Nanobody variants against adenosylmethionine decarboxylase

Target, adenosylmethionine decarboxylase from Chloroflexota: MHLVIDGHDCDTKILQNQKLITTFLEELPNKIGMSKLMSPKVNKYAAKNEEDWGISGFVIIAESHISVHTFPARKYINIDVFSCKNFNVKEIISEVKKYFKLKNVKYWKINRGINTISTNNSNQSLE

Starting nanobody, numbered sequentially along the chain: QVQLQESGGGLVQAGGSLRLSCAASGNLSSIFRVGWYRQAPGKEREFVAAIFDDGVTNYADSVKGRFTISRDNAKNTVYLQMNSLKPEDTAVYYCASGAGDYWGQGTQVTVSS

Predicted structure:
Amino acid sequence: MHLVIDGHDCDTKILQNQKLITTFLEELPNKIGMSKLMSPKVNKYAAKNEEDWGISGFVIIAESHISVHTFPARKYINIDVFSCKNFNVKEIISEVKKYFKLKNVKYWKINRGINTISTNNSNQSLE
Amino acid sequence: QVQLQESGGGLVQAGGSLRLSCAASGNLSSIFRVGWYRQAPGKEREFVAAIFDDGVTNYADSVKGRFTISRDNAKNTVYLQMNSLKPEDTAVYYCASGAGDYWGQGTQVTVSS
């Protein structure tokens, strides 16, 4: 299961808080019943244009990953939660909203993995 | 919260140099990004340069190669070295933390022909 999350109109101070992003990547795997395979990697980045800079981080979990990218100048965050196992989408959305104090969230659930080999279609409503 | 104060503006002839300073009231090393912006009369404020807490820099194309941003954490100050100044560089220069969370009061730079 692959959950992709967009946060809009975010608090720019939160999006620049590297400690918060690191703590989120450290703690979320245990809250969703998954083990980390590594400590989170969290880096600053700056693209050539002045609007695309921020913090990028990820953590490898058993057979999967969690990633975060912030864009403070755009007041935007994206978060990916990918696992070969099922997870509680509502719980993850609730945790993400709490960590980053998100008010304007869009997300999509994509069915991926071994069970989708004979199915090449992901017809999901935008929530 | 962090307060920012600009200084070093003034009148300079074209081709000259100025160094602007942005003094932070708090611990500069805890500020993720400091940016310089400028606003000429009747124009929108525009990005000039930024420096991150790890020393990575970013410049607008219009100033690249002429301006250099730097930081001195011991002095809690960010500098903008402006060389080869042109009349179109005339503006009020502001420093700001983050994505514009806190702004200084500005310093006037006037470049005469």

Every structure and outcome here is a computational prediction, not a laboratory measurement.

1. The starting nanobody, our first reference, has no reliable pose, so its contacts are unknown. What does Gly98Ser/Asp101Glu do in its CDR3 loop? Prediction: Computed binding goes down. The pose remains uncertain, leaving no contacts to explain why.

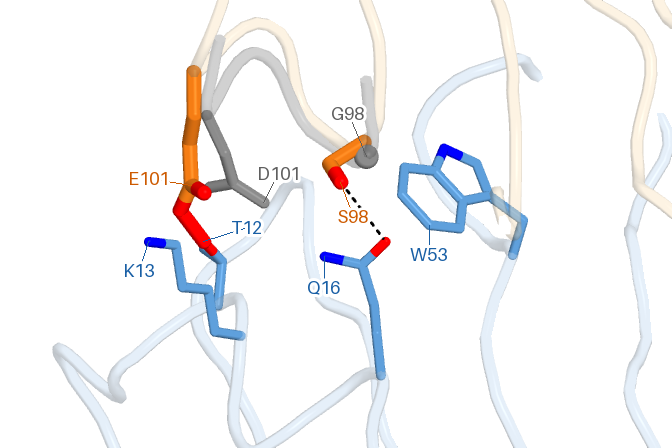
Gly98Ser/Asp101Glu with target Thr12, Lys13, Gln16 and Trp53; old side chains are gray, new ones orange and target residues blue. Here and below, any dashes link polar atoms that lie close in one sampled model; the discussion ignores those that don't recur across predictions.

2. What if Phe32Glu exchanges an aromatic ring in CDR1 for a negative charge? Prediction: Predicted affinity decreases, again without a dependable pose. Position 32 may need a nonpolar side chain.

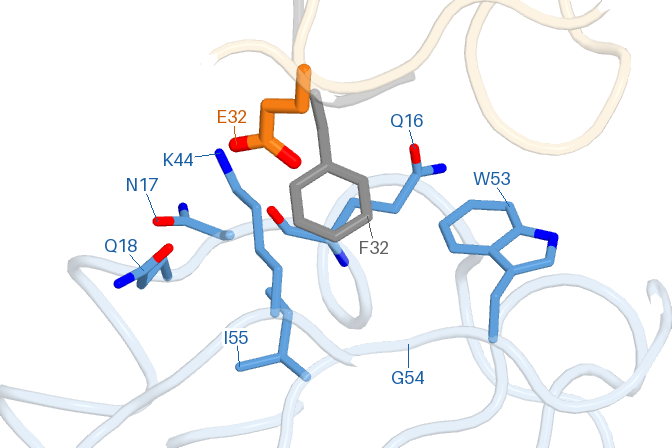
Phe32Glu with target Gln16, Lys44, Trp53 and Ile55.

3. Asp101Asn removes a CDR3 charge while keeping the shape. Does that matter? Prediction: Computed binding goes down. With the placement still unresolved, the cause is unclear.

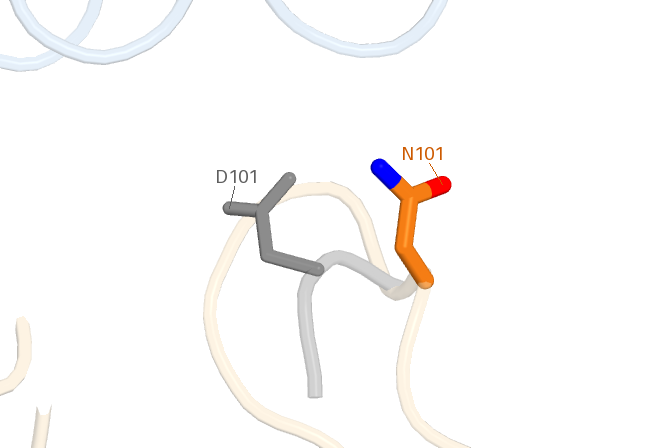
Asp101Asn, with the old binder laid onto the new pose and no target residue close enough to draw.

4. How does a larger, aromatic side chain fare in CDR2, with Asn58Tyr? Prediction: Predicted affinity holds about level. Tyr58 rests against target Ala46, but the reference stays.

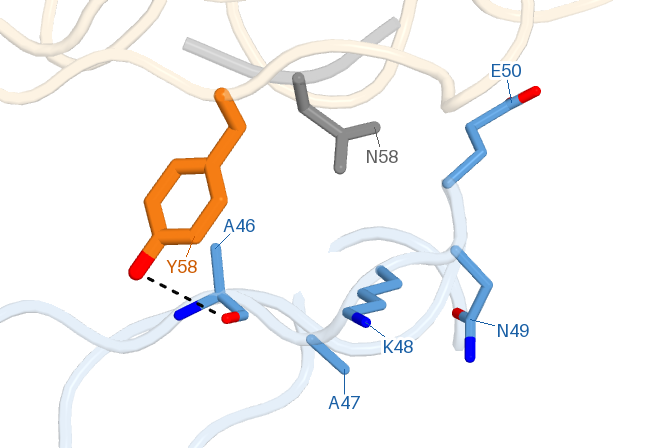
Asn58Tyr with the target stretch from Ala46 to Glu50.

5. Phe32Val keeps this CDR1 position nonpolar but shrinks it. What follows? Prediction: Computed binding hardly changes, and the replacement is not kept. Val32 meets target Gln16 and Lys44, suggesting that a nonpolar group is tolerated here.

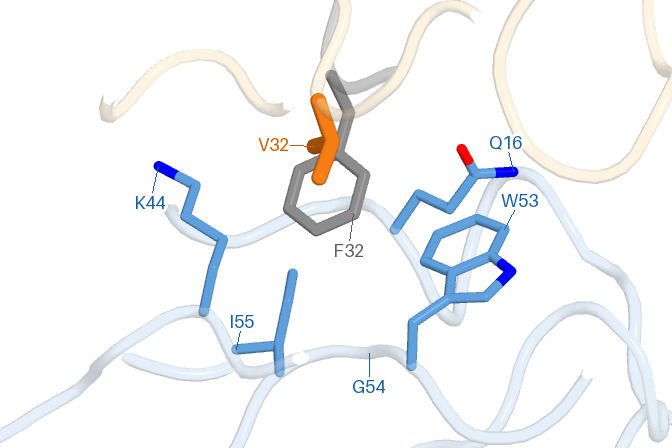
Phe32Val with target Gln16, Lys44, Trp53 and Ile55.

6. What about Phe32Val/Phe52Tyr, which also adds a hydroxyl to a CDR2 ring? Prediction: Predicted affinity decreases, and no trustworthy pose emerges. Since Phe32Val alone is neutral, the hydroxyl is the likely burden.

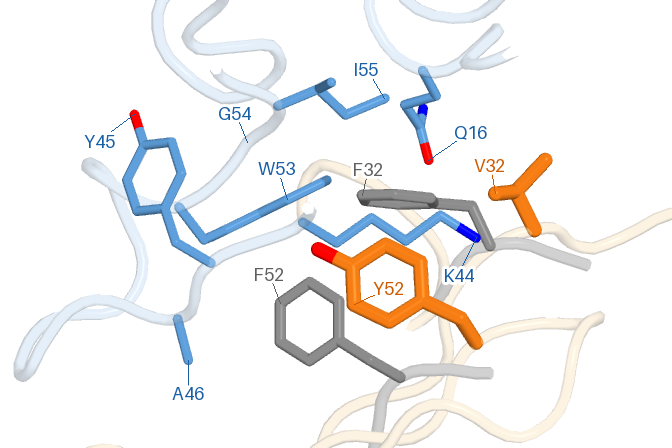
Phe32Val/Phe52Tyr with target Gln16, Lys44, Ala46 and Trp53.

7. Val56Phe/Asp101Glu puts a ring in CDR2 and lengthens an acid in CDR3. How does the pair compare with the start? Prediction: Computed binding goes up sharply, and this variant becomes the reference. Phe56 lies against target Ala46, while Glu101 hydrogen-bonds to target Thr12 and Gln16 and packs against Lys13. Added reach may help both loops, but neither replacement is tested alone, and Glu101 also appears in the weaker variant 1.

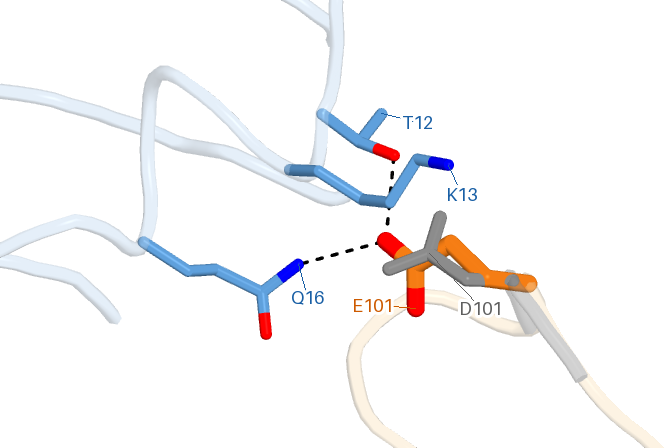
Asp101Glu with target Thr12, Lys13 and Gln16.

8. In the reference, CDR2 residue Asp54 only grazes target Lys44. What does Asp54Tyr do? Prediction: Predicted affinity increases, and Tyr54 is carried forward. It packs against Lys44 and hydrogen-bonds to the backbone of target Tyr45. A ring lying along lysine's hydrocarbon stem probably offers more than a short acid that scarcely reaches it.

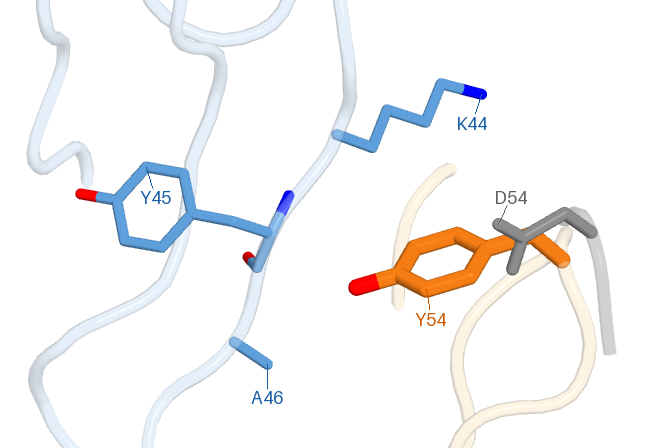
Asp54Tyr with target Lys44, Tyr45 and Ala46.

9. Binder Phe32 touches target Gln16, Lys44, Trp53, Gly54 and Ile55, while binder Tyr54 engages target Lys44 and Tyr45. What happens with Phe32Leu/Tyr54Asp? Prediction: Computed binding goes down. Leu32 keeps those neighbors except target Gly54, and Asp54 returns to merely brushing Lys44. Undoing the previous gain could explain the decline, so the leucine's own effect is uncertain.

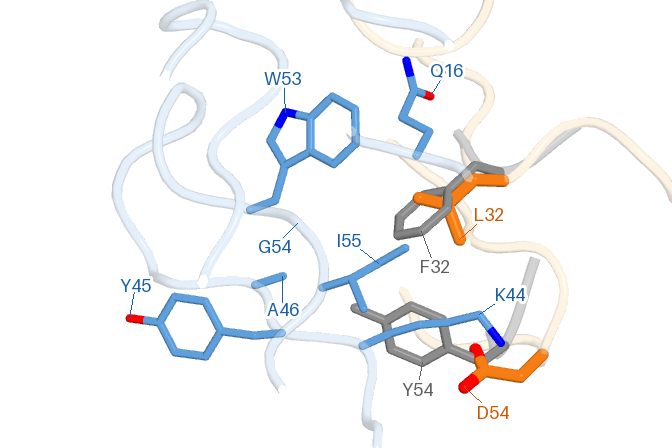
Phe32Leu/Tyr54Asp with target Gln16, Lys44, Tyr45, Trp53, Gly54 and Ile55.

10. Arg33 in CDR1 forms a salt bridge with target Glu50 and leans on target Trp53. Can Arg33Trp take over its role? Prediction: Predicted affinity decreases steeply, and the pose becomes unreliable. Tryptophan offers packing surface but no positive charge, so the lost salt bridge is a likely cause, perhaps along with the ring's bulk.

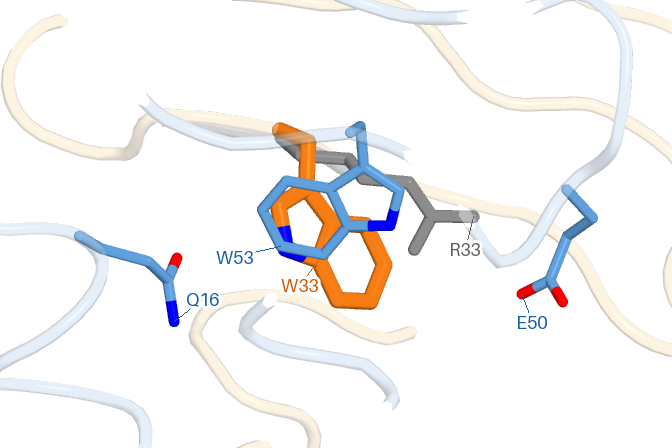
Arg33Trp laid onto the earlier design's pose, with target Gln16, Glu50 and Trp53.

11. Ala99 in CDR3 sits against target Thr12, Trp53 and Pro72. What comes of enlarging it with Ala99His? Prediction: Computed binding goes far down, with no dependable placement left. A space that suits a methyl group may be too tight for an imidazole ring.

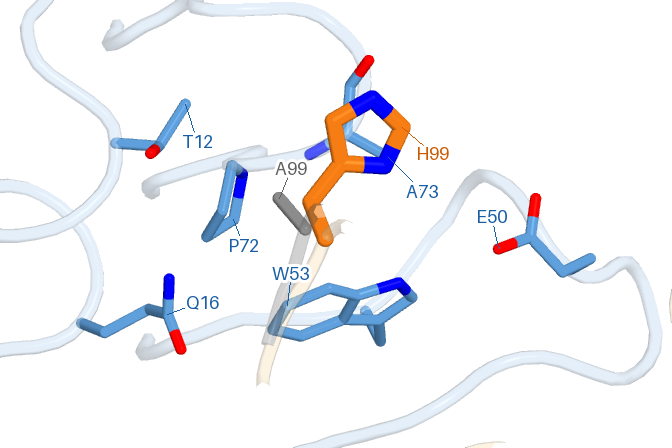
Ala99His with target Thr12, Trp53 and Pro72.

12. In CDR2, Phe56 contacts target Ala46, and Asn58 hydrogen-bonds to the backbone of target Ala47. What does Phe56Trp/Asn58Gln change? Prediction: Predicted affinity is about the same, so the reference stands. Trp56 still covers Ala46, and Gln58 bonds to the backbone of both Ala47 and target Asn49. An extra hydrogen bond need not bring a net gain, possibly because it replaces one with water.

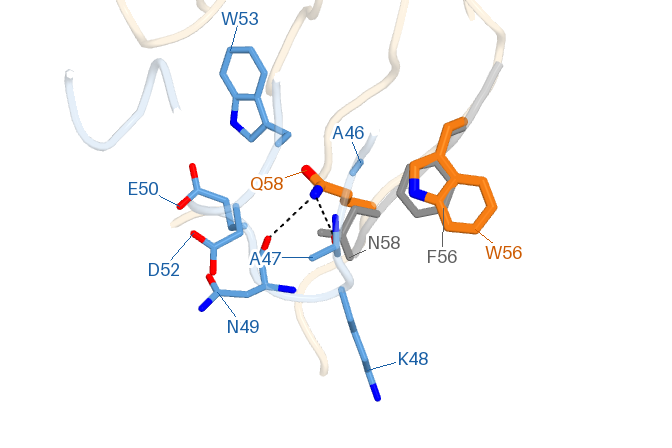
Phe56Trp/Asn58Gln with target Ala46, Ala47 and Asn49.

13. Binder Asn58 still has its backbone bond to target Ala47. How does Asn58His compare? Prediction: Computed binding goes up, and His58 joins the reference. It preserves that bond and adds packing against target Glu50. The imidazole seems to suit this loop by combining a hydrogen-bonding group with a compact, flat surface.

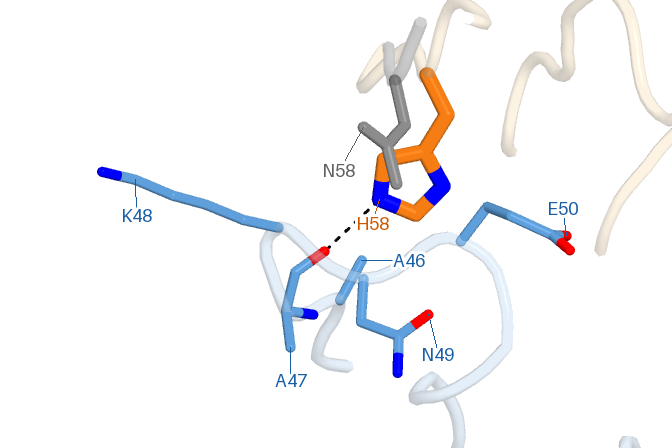
Asn58His with the target stretch from Ala46 to Glu50.

14. Back at binder Ala99, beside target Thr12, Trp53 and Pro72, what does the nonpolar replacement Ala99Ile do? Prediction: There is a large decrease in predicted affinity, and the pose is no longer credible. Polar histidine and nonpolar isoleucine fare alike, which points to size as the problem.

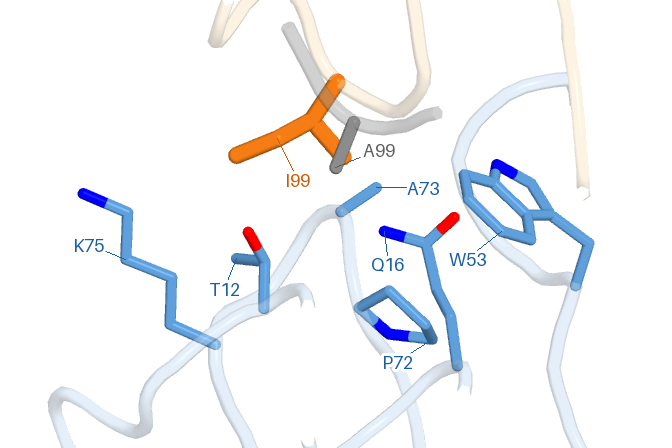
Ala99Ile with target Thr12, Trp53, Pro72 and Ala73.

15. Tyr102 in CDR3 hydrogen-bonds to target Lys13. What is the effect of shortening it with Tyr102Asn? Prediction: Computed binding is essentially unchanged, and the reference keeps its tyrosine. Asn102 makes no lasting contact with the target, so the bond to Lys13 appears to contribute little.

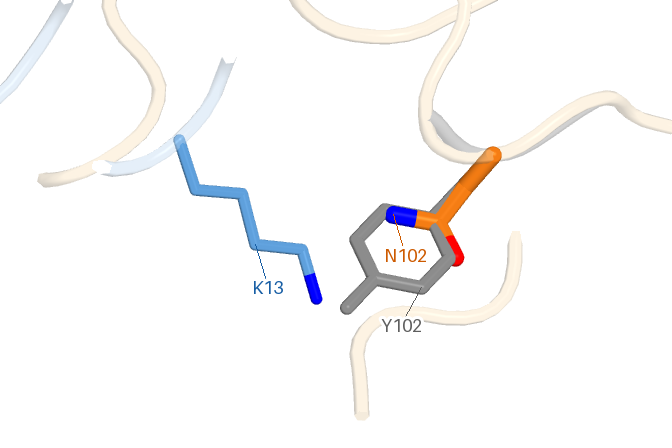
Tyr102Asn with target Lys13.

16. Binder Phe32 spans the target patch around Lys44 and Trp53, and binder His58 meets target Ala47 and Glu50. What does Phe32Asn/His58Tyr bring? Prediction: Predicted affinity decreases greatly. Asn32 retains only Lys44. Tyr58 packs against target Lys48, Asn49 and Glu50 but lacks the Ala47 bond, and binder Arg33 loses its salt bridge to Glu50. Any of these losses may matter, and the blame cannot be assigned to one replacement.

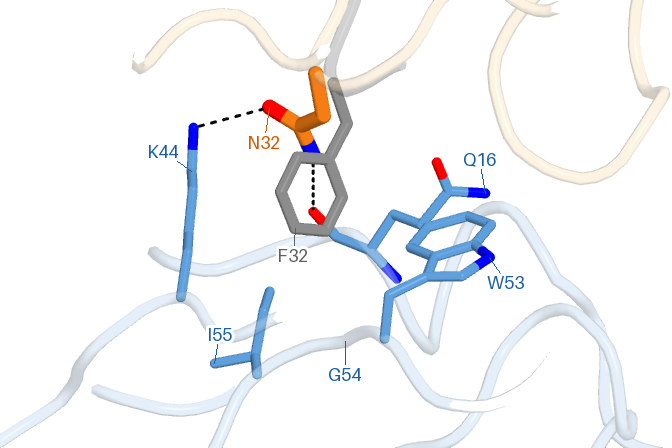
Phe32Asn with target Gln16, Lys44, Trp53, Gly54 and Ile55.

17. Binder Phe52 packs against target Ala46 and Trp53, and Phe32 also touches that tryptophan. How does Phe32Arg/Phe52Tyr fare? Prediction: Computed binding goes down heavily, leaving no reliable pose. Both replacements bring polar groups to largely nonpolar contacts, which may be costly, though their effects are not separated.

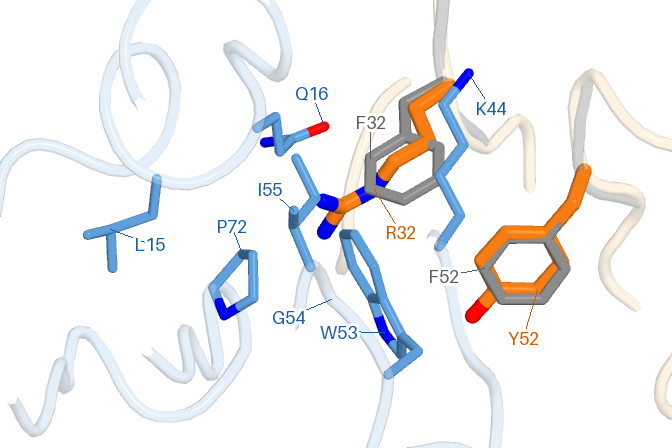
Phe32Arg/Phe52Tyr laid onto the earlier design's pose, with target Gln16, Lys44, Trp53 and Ile55.

The best design is variant 13, carrying Asp54Tyr/Val56Phe/Asn58His/Asp101Glu. Its predicted affinity is far above that of the start, and its interface is modelled with confidence.

Final nanobody: QVQLQESGGGLVQAGGSLRLSCAASGNLSSIFRVGWYRQAPGKEREFVAAIFDYGFTHYADSVKGRFTISRDNAKNTVYLQMNSLKPEDTAVYYCASGAGEYWGQGTQVTVSS

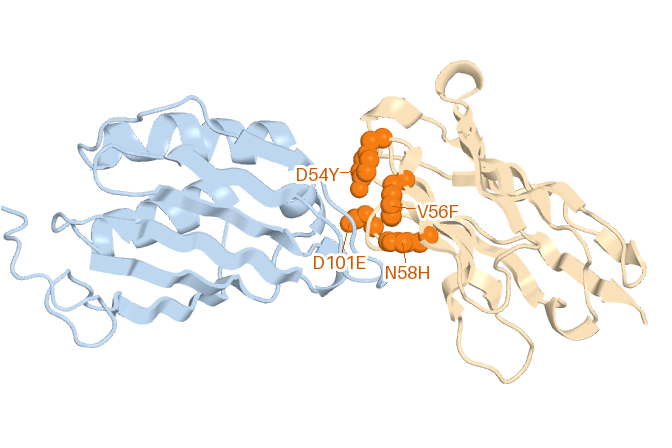
The whole final complex, with the target pale blue, the binder pale orange and side chains that differ from the start as orange spheres.

What does this target want from a binder? The predictions favor surrounding target Trp53 with nonpolar rings at binder positions 32 and 52, a small alanine at 99, and an arginine at 33 that also pairs with target Glu50.

Along the target stretch from Lys44 to Glu50, they favor flat side chains from CDR2: Tyr54 against Lys44, an aromatic residue at 56 over Ala46, and His58 bonding to the Ala47 backbone while touching Glu50. Binder Asp53 adds a salt bridge to Lys44 and framework Phe47 packs against Glu50, though neither is varied. At the helical target residues Thr12, Lys13 and Gln16, binder Glu101 supplies hydrogen bonds and packing, with its benefit seen only alongside Phe56. Binder position 102 appears more forgiving.

The predictions argue against bulk at binder position 99 and against giving up Arg33. Less directly, they also argue against a polar or charged residue at 32 and an added hydroxyl at 52.